Recognition of a Vibrio cupin domain by an antibody Fv

The surface this antibody covers belongs to a cupin domain-containing protein from Vibrio. It spans several strands and their neighbouring loops, mixing hydrophobic side chains with polar and charged ones. The binding effects described here come from computed structures, and neither the structures nor the effects have been measured.

Target sequence: MNLFYEADNHPWEYLGNGLKRKVVSLTKDLMAVHLCFDKGAVGAVYDHTVQEQIGYVVKGSFEVEVDGNKQILNAGDAFMAHRHLEKGAKSLEHDSVLLDLVNPH

Starting antibody: VH: EVQLVESGGGLVQPGGSLRLSCAASGFTIDGYEMHWVRQAPGKGLEWVASIFPGDGSTSYADSVKGRFTISADTSKNTAYLQMNSLRAEDTAVYYCARATLLFHGTYPTWGIDYWGQGTLVTVSS VL: DIQMTQSPSSLSASVGDRVTITCRASQSDSYNIAWYQQKPGKAPKLLIYSISTLLSGVPSRFSGSRSGTDFTLTISSLQPEDFATYYCQQDYSGIYTFGQGTKVEIK

Structure prediction before any mutation:
């Protein structure tokens, strides 16, 4: 039961296709994840899921598409995707990092 | 090796109470959802309750709300089900189960990946 | 009211047969579906989660799919060890609901 996240204590989990992640925090209804992207890598799979997502750009930049709307987001910018919306993110810079907040229920 | 061992089942009269225990080993429960799922003799599975011991949050099936309480003691690595105001329809094998985060792409979902062998509760006058 | 309507309740099949089992969700906007196998006297085992993703170690003859609110478990070529009862399960905002079960018996 650890209430604090210390990044150096958590190894990257490699997902393939230029993506890796670290779990930042976990509760029953909320997961926070760092997603790190190679330049040009595409993530945030279009799953048509029941989950909602908030993405916050920690580092670098992304071209983000939500429900057919594209926008370039830089560090400090964020997006929100309601359930069932199609979404995706493409990294525009090497080692771009997204903080991803997702409800696993 | 992950193991879940249920105990506390038995024969009880209607209106009575029982407390079930689920002792976990091979993992620490505070990172997982702990569940109770029951199966009446010759019948299908019925979800009863869940707890995420890491934040203490709980959920209940409508059929047991107000009568059953799920809890956990992380220092003993054990989940519990307090069953009050028992009825004949509560007669079942009660399984303890663990759910872990399973991923579809980058999206997590809780999935029940380990089950105990169950403990029988009989409610009969 | 959240319900999973599973059909058929039982079926008889021979080794090598293609078997399909269907669940219908009562909620049009929740599709977090899992499938479980249970053999007599044993606890259930998870086969498929998130509609179609096989749990590691589950044979590739098992598959899951969706058409609208109908969800299907398919066994492409039934093996002797697949004779069991199968359950679908929905997770809607942390409330779990199982289908009634389908018993797959040897013909």
């Amino acid at each position: 039961m650890n209430l604090f996240y210390e990044a150096d204590n958590h190894p990257w989990e490699y997902l393939g296709n230029g993506l890796k992640r670290k779990v930042v925090s976990l509760t029953k209804d909320l997961m926070a994840v760092h997603l790190c992207f190679d330049k040009g890598a595409v993530g945030a799979v279009y799953d048509h899921t029941v989950q909602e997502q908030i993405g916050y750009v920690v580092k670098g930049s992304f071209e983000v598409e939500v429900d057919g709307n594209k926008q370039i987001l830089n560090a400090g910018d964020a997006f929100m995707a309601h359930r069932h919306l199609e979404k995706g993110a493409k990294s525009l810079e090497h080692d771009s990092v997204l903080l991803d907040l997702v409800n696993p229920h | 090796e992950v193991q879940l061992v249920e105990s506390g089942g038995g024969l009880v009269q209607p209106g009575g109470s029982l407390r079930l225990s689920c002792a976990a080993s091979g993992f620490t429960i505070d990172g997982y959802e702990m569940h109770w799922v029951r199966q009446a003799p010759g019948k299908g599975l019925e979800w009863v309750a869940s707890i995420f011991p890491g934040d203490g949050s709980t959920s209940y099936a409508d059929s047991v709300k107000g009568r059953f309480t799920i809890s956990a003691d992380t220092s003993k690595n054990t989940a519990y089900l307090q069953m009050n105001s028992l009825r004949a329809e509560d007669t079942a094998v009660y399984y303890c189960a663990r759910a872990t985060l399973l991923f579809h792409g980058t999206y997590p979902t809780w999935g029940i990946d380990y089950w105990g062998q169950g403990t029988l509760v009989t409610v009969s006058s | 009211d959240i319900q999973m309507t599973q059909s058929p309740s039982s079926l008889s099949a021979s080794v090598g047969d293609r078997v399909t089992i269907t669940c219908r969700a009562s909620q049009s906007d929740s599709y977090n579906i899992a499938w479980y196998q249970q053999k007599p006297g044993k606890a259930p085992k998870l086969l498929i989660y998130s509609i179609s993703t096989l749990l590691s170690g589950v044979p590739s003859r098992f598959s899951g799919s969706r058409s609208g609110t109908d969800f299907t478990l398919t066994i492409s070529s039934l093996q002797p060890e697949d004779f069991a009862t199968y359950y679908c399960q929905q997770d809607y905002s942390g409330i779990y609901t199982f289908g009634q079960g389908t018993k797959v018996e040897i013909k």

Numbering runs sequentially along each chain. Antibody residues are marked heavy-chain or light-chain, and residues without a chain label are the target's. Each round makes swaps in the template, the best design so far, and is compared with it.

Round 1 makes light-chain N32Y+S93G. The original asparagine grazes target Val50, and the serine grazes His105. Against the template, the predicted result is equivalent. The tyrosine packs on Val50, Gln51, Pro104 and His105 and hydrogen-bonds to Gln51 and the Asn103 backbone, while the glycine stays marginal. A fuller interface need not be a stronger one, perhaps because burying polar groups costs them their bonds to water.

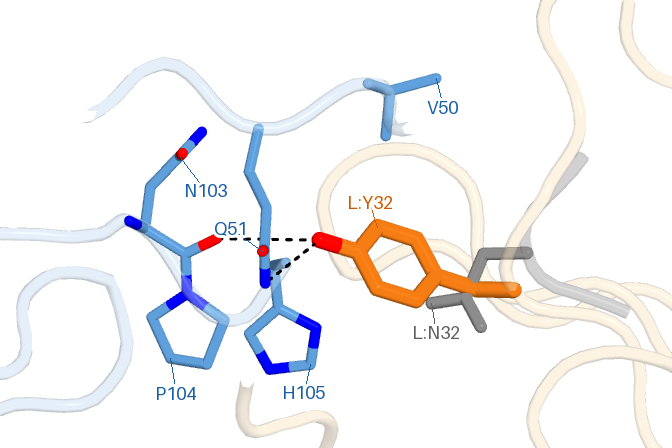
Light-chain N32Y near target Val50, Gln51, Pro104 and His105, with the old side chain gray, the new one orange and target residues blue. These views use one predicted model apiece and draw its polar contacts as dashes; some don't hold up in repeat predictions, and the text doesn't count them.

Round 2 examines light-chain G94K, at a CDR-L3 glycine in faint contact with target Lys28 and His105. Predicted binding is greatly diminished by it, and no reliable complex emerges. A long, positive side chain may crowd this spot or repel Lys28, or the loop may need glycine's flexibility.

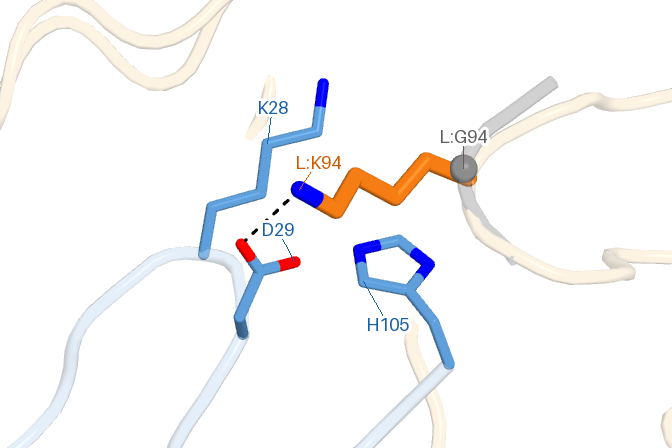
Light-chain G94K with target Lys28, Asp29 and His105.

Round 3 adds hydroxyls through heavy-chain F52Y+F103Y. The first phenylalanine lies against target Leu26, Thr27 and Lys28, the second against Arg21 and Met31. On this prediction, binding would be little different. Both tyrosines keep those partners, except Leu26, and neither gains a hydrogen bond. The rings seem to be what these sites use.

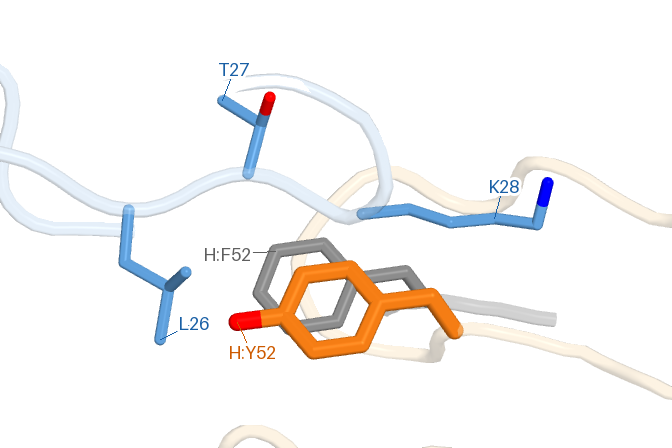
Heavy-chain F52Y with target Leu26, Thr27 and Lys28.

Round 4 turns to heavy-chain E33Q and light-chain S30G. The glutamate hydrogen-bonds to target His105, and the serine only brushes Val50. The pair badly hurts predicted binding, leaving the antibody's placement uncertain. Removing a negative charge near His105 and Lys28 is a plausible cause, although the glycine could also loosen CDR-L1.

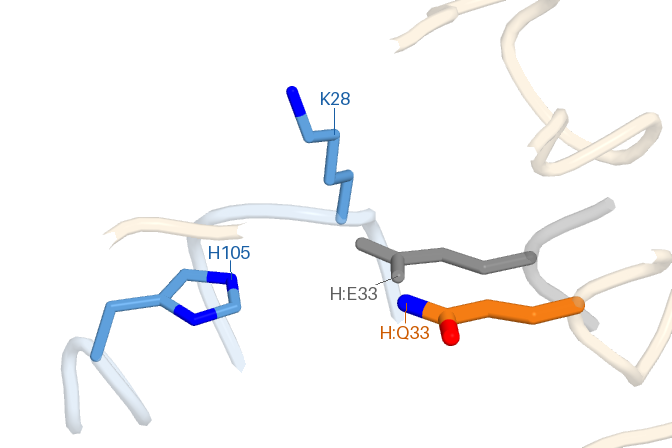
Heavy-chain E33Q with target Lys28 and His105.

Round 5 makes heavy-chain T106F, where a CDR-H3 threonine lightly meets target Leu15, Arg21 and Ala44. In this model, the swap leaves the antibody no better or worse at binding. The ring reaches Leu35, Phe37, Gly43 and Ala89, so there appears to be room for it, but the added packing brings no evident benefit.

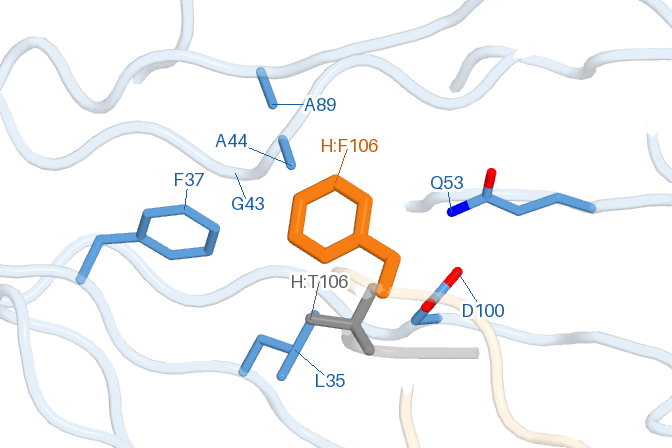
Heavy-chain T106F among target Leu35, Phe37, Gly43 and Ala89.

Round 6 makes heavy-chain D30L, at a CDR-H1 aspartate that scarcely reaches target Met1. It yields an antibody expected to grip about as firmly as the template. The leucine is just as peripheral, which probably explains why the charge is dispensable. Elsewhere, heavy-chain Pro108 slips off Pro104.

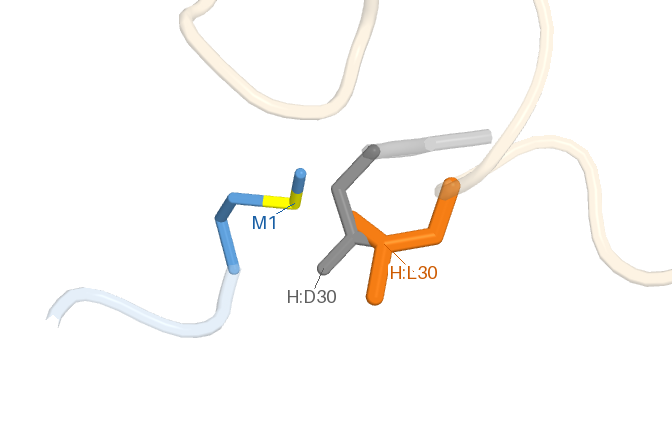
Heavy-chain D30L near target Met1.

Round 7 combines heavy-chain G105N with light-chain Y96F. The glycine skims target Arg21, and the tyrosine packs on His105. The computed comparison with the template comes out even. The asparagine settles against Ala44 and the phenylalanine still meets His105, suggesting that this contact needs no hydroxyl.

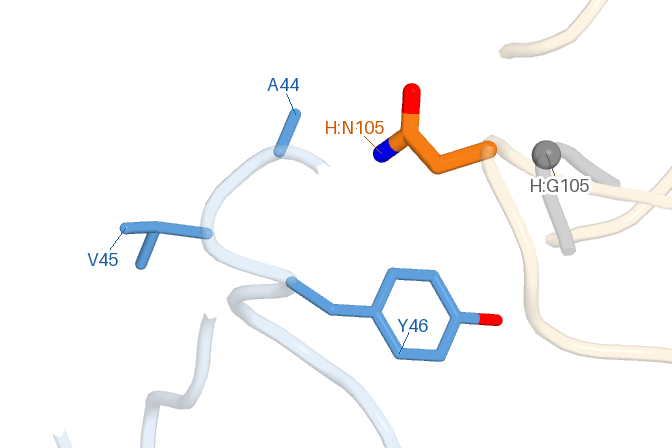
Heavy-chain G105N with target Ala44, Val45 and Tyr46.

Round 8 examines heavy-chain W110F. This CDR-H3 tryptophan packs on target Leu26, Pro104 and His105 and hydrogen-bonds to His105 and the Lys28 backbone. Predicted binding is essentially unaffected. Phenylalanine keeps the packing on Pro104 and His105 but gives up Leu26 and the hydrogen bonds. Heavy-chain Pro108 also leaves Pro104, while light-chain Ile51 gains His48. A large hydrophobic ring may be enough here.

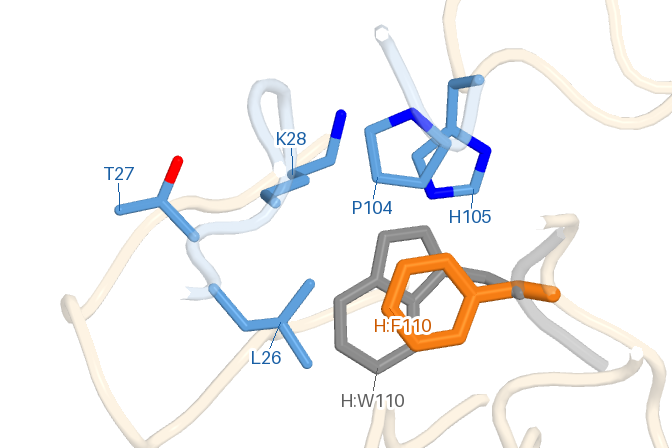
Heavy-chain W110F with target Leu26, Lys28, Pro104 and His105.

Round 9 makes light-chain D91T+G94S in CDR-L3. The aspartate packs against and hydrogen-bonds to target His105, and the glycine sits at the edge of Lys28 and His105. On this prediction, the pair would weaken binding, and no dependable arrangement is found. Either swap could be responsible: one removes an acidic partner of His105, and the other adds a side chain where lysine has already fared poorly.

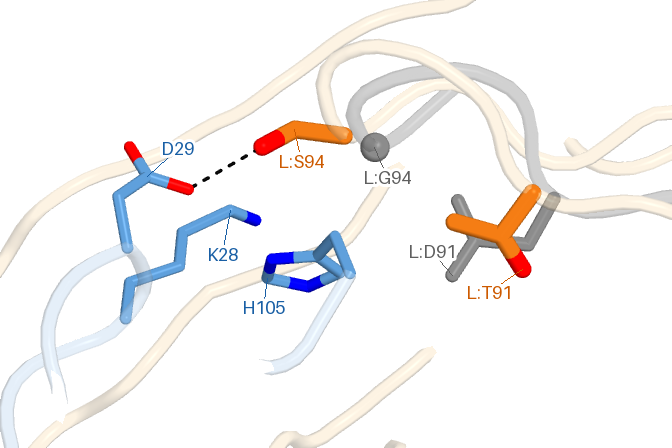
Light-chain D91T+G94S with target Lys28, Asp29 and His105.

Round 10 takes up heavy-chain F103W+Y107D in CDR-H3. The phenylalanine rests on target Arg21 and Met31, while the tyrosine hydrogen-bonds to Gln53 and Lys87 and leans on that lysine. The pair helps predicted binding and enters the template. The broader tryptophan adds Val23 to the existing packing, and the aspartate forms a salt bridge with Lys87, despite lying near the like-charged Asp100. Wider hydrophobic cover and charge pairing could each contribute, and this round cannot separate them.

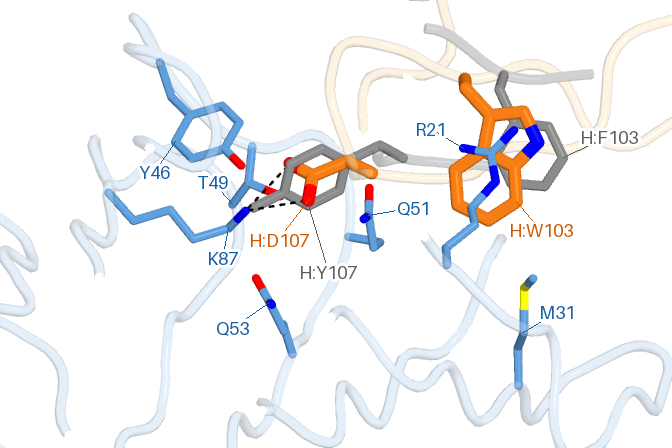
Heavy-chain F103W+Y107D with target Arg21, Met31, Gln53 and Lys87.

Round 11 makes heavy-chain T106F+W110V. The threonine now packs on target Leu35, and the tryptophan retains its contacts with Leu26, Lys28, Pro104 and His105. In this model, the antibody appears worse at binding, and it shifts on the target. The phenylalanine lodges among residues including Gln53, Phe79 and Leu98. The valine touches Met31, Pro104 and His105 without hydrogen bonds, and heavy-chain Trp103 loses Arg21 and Met31. Since T106F alone is neutral on the earlier template, suspicion falls on the small valine, though the combination may be at fault.

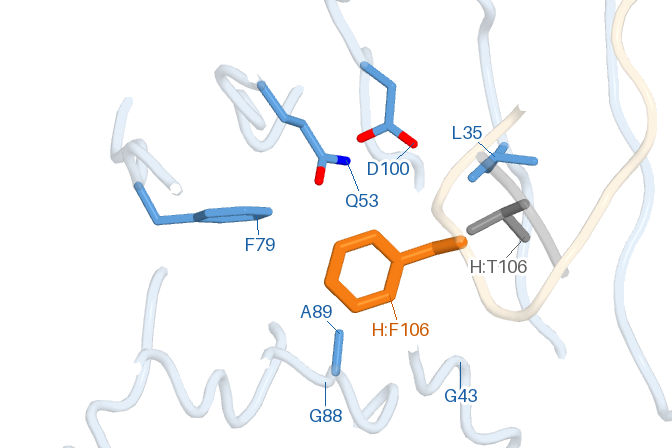
Heavy-chain T106F with target Leu35, Gln53, Phe79 and Ala89.

Round 12 pairs heavy-chain G54V with light-chain Y92S. The glycine grazes target Met1, and the tyrosine has no consistent partner. The resulting antibody is predicted to hold on about as firmly as the template. The valine packs on Met1, the serine finds no steady contact, and the heavy-chain Thr106 backbone gains a hydrogen bond to Tyr46. Both swapped positions are probably too peripheral to matter much.

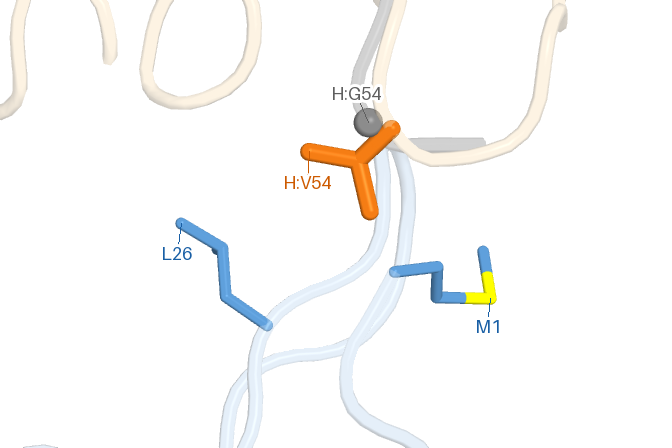
Heavy-chain G54V with target Met1 and Leu26.

Round 13 combines heavy-chain W110H with light-chain D91T. Both original residues pack on and hydrogen-bond to target His105, and the tryptophan also engages Leu26, Lys28 and Pro104. The predicted result is far worse than the template, with no trustworthy binding geometry. Histidine is smaller and more polar than the tolerated phenylalanine, and threonine lacks the aspartate's charge. Disturbing both partners of His105 may undo that site, but the blame cannot be divided.

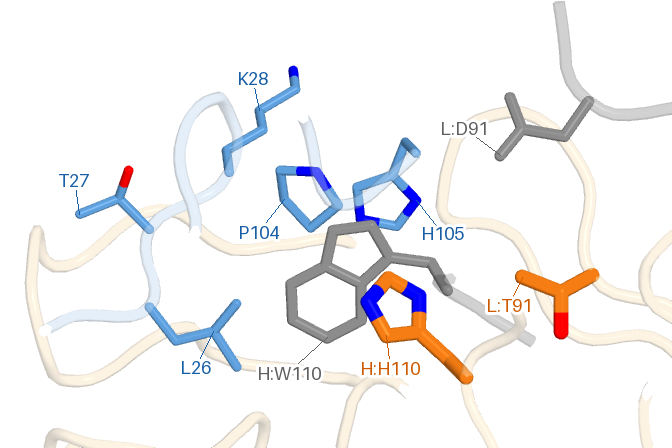
Heavy-chain W110H and light-chain D91T with target Leu26, Lys28, Pro104 and His105.

Round 14 examines heavy-chain G54P+S57A in CDR-H2, where the glycine brushes target Met1 and the serine packs on Lys28. Modelled binding is largely unchanged. Proline and alanine keep those respective contacts, and heavy-chain Asp55 comes to rest on Met1. The loop seems to tolerate both a stiffer backbone and the loss of the hydroxyl.

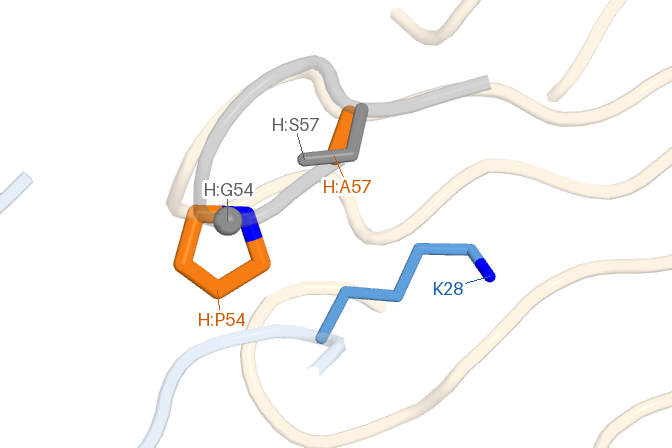
Heavy-chain G54P+S57A near target Lys28.

Round 15 makes heavy-chain G105Q and light-chain S50T. The glycine lies lightly against target Arg21, and the serine has no persistent contact. On this prediction, binding would be much weaker. The glutamine packs on Ala44 and Tyr46, while the threonine still lacks a steady partner. These contacts do not explain the loss, particularly as the shorter asparagine is tolerated in round 7.

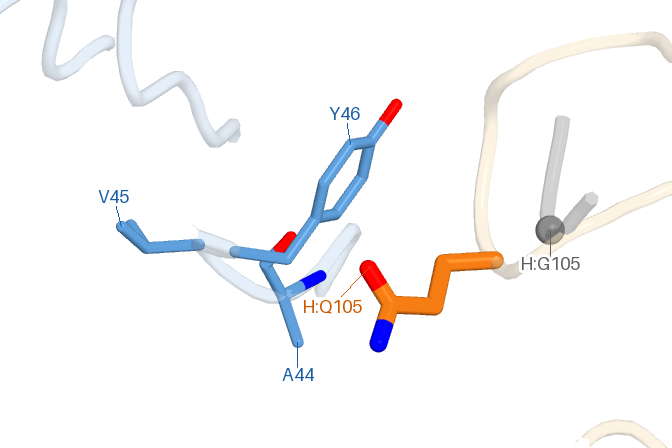
Heavy-chain G105Q with target Ala44, Val45 and Tyr46.

Round 16 considers heavy-chain S57K alone, at the serine that packs on target Lys28. It helps predicted binding and is carried forward. The new lysine also packs on Lys28, which now forms a salt bridge with heavy-chain Glu33 and a hydrogen bond with heavy-chain Ser50. Heavy-chain Asp55 meets Met1, but it does so in the neutral round 14 too. The benefit therefore looks indirect: a long side chain, unlike serine or alanine, may steer Lys28 toward polar partners.

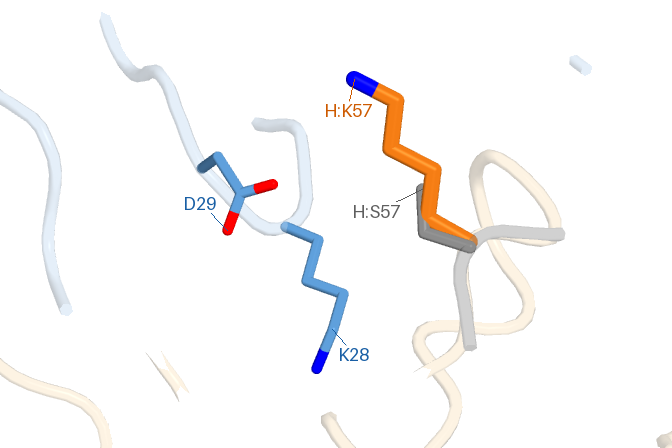
Heavy-chain S57K with target Lys28 and Asp29.

Round 17 joins heavy-chain L101I with light-chain Y31S. The leucine packs on target Leu26 and Met31, and the tyrosine on His84. In this model, the pair leaves the antibody better at binding, and both swaps join the template. The isoleucine adds Pro104 to its packing. The serine packs on Val50 and Arg83 and hydrogen-bonds to the Val50 backbone. Nearby, heavy-chain His104 gains Val50, and light-chain Ser30 and Arg66 engage His84, although the heavy-chain Pro108 backbone loses its bond to Gln51. Removing the bulky ring may let the light chain seat more closely, but the isoleucine's share is unknown.

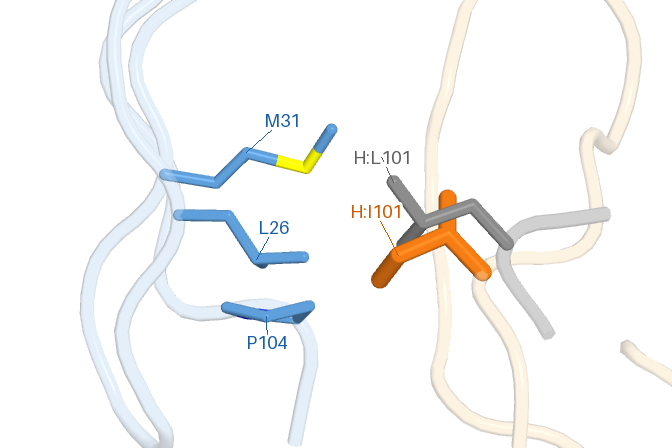
Heavy-chain L101I with target Leu26, Met31 and Pro104.

Round 18 makes light-chain S50G. This CDR-L2 serine now packs on target Val50 and bonds through its backbone to His48. The swap yields an antibody expected to grip about as firmly, so the template stands. Glycine loses the packing but keeps the backbone bond, suggesting that the serine side chain adds little. Heavy-chain Asp107 also no longer lies close to Asp100.

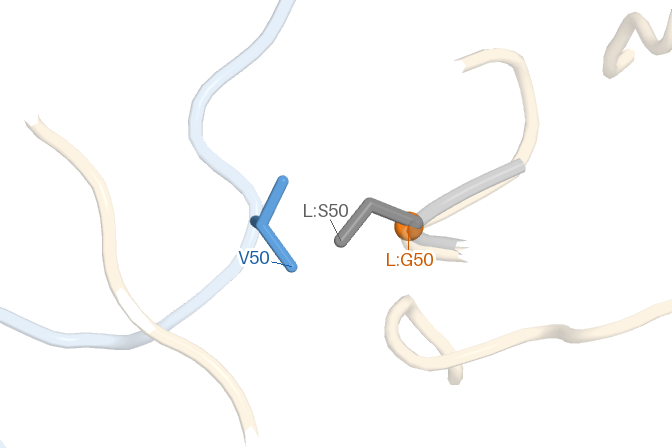
Light-chain S50G near target Val50.

The best design overall comes from round 17 and carries heavy-chain S57K+L101I+F103W+Y107D with light-chain Y31S. It is predicted to bind far better than the starting antibody, with a confidently modelled interface.

Final antibody: VH: EVQLVESGGGLVQPGGSLRLSCAASGFTIDGYEMHWVRQAPGKGLEWVASIFPGDGKTSYADSVKGRFTISADTSKNTAYLQMNSLRAEDTAVYYCARATILWHGTDPTWGIDYWGQGTLVTVSS VL: DIQMTQSPSSLSASVGDRVTITCRASQSDSSNIAWYQQKPGKAPKLLIYSISTLLSGVPSRFSGSRSGTDFTLTISSLQPEDFATYYCQQDYSGIYTFGQGTKVEIK

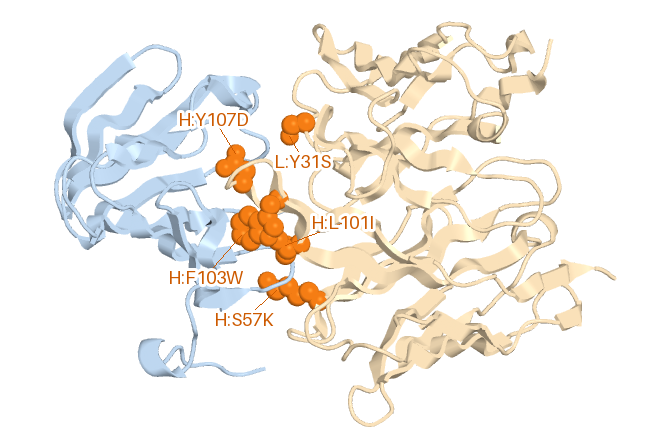
The whole final complex, with the target pale blue, the antibody pale orange and side chains that differ from the start as orange spheres.

For this target, the predictions favor surrounding Lys28 and His105 with acidic and aromatic partners. Heavy-chain Glu33 serves both, light-chain Asp91 and Tyr96 meet His105, and heavy-chain Phe52 and Lys57 flank Lys28. Heavy-chain position 110 appears to need a large hydrophobic ring, either tryptophan or phenylalanine.

Across the strands, the favored design lays heavy-chain Ile101, Trp103 and Pro108 over target Leu26, Met31, Val33 and Val102, and sets heavy-chain Asp107 against Lys87. Near Val50 and Arg83 it uses a small polar residue, light-chain Ser31. The swaps at heavy-chain 101, 103 and 107 and light-chain 31 are supported only in pairs.

The predictions argue against replacing light-chain Gly94, most clearly with lysine. With less certainty, because these swaps come in combinations, they discourage neutralizing heavy-chain Glu33 or light-chain Asp91 and putting valine or histidine at heavy-chain 110. Heavy-chain G105Q together with light-chain S50T is also best avoided. Extra bulk at heavy-chain 54 or 106 or light-chain 32 adds contacts without a predicted gain in binding.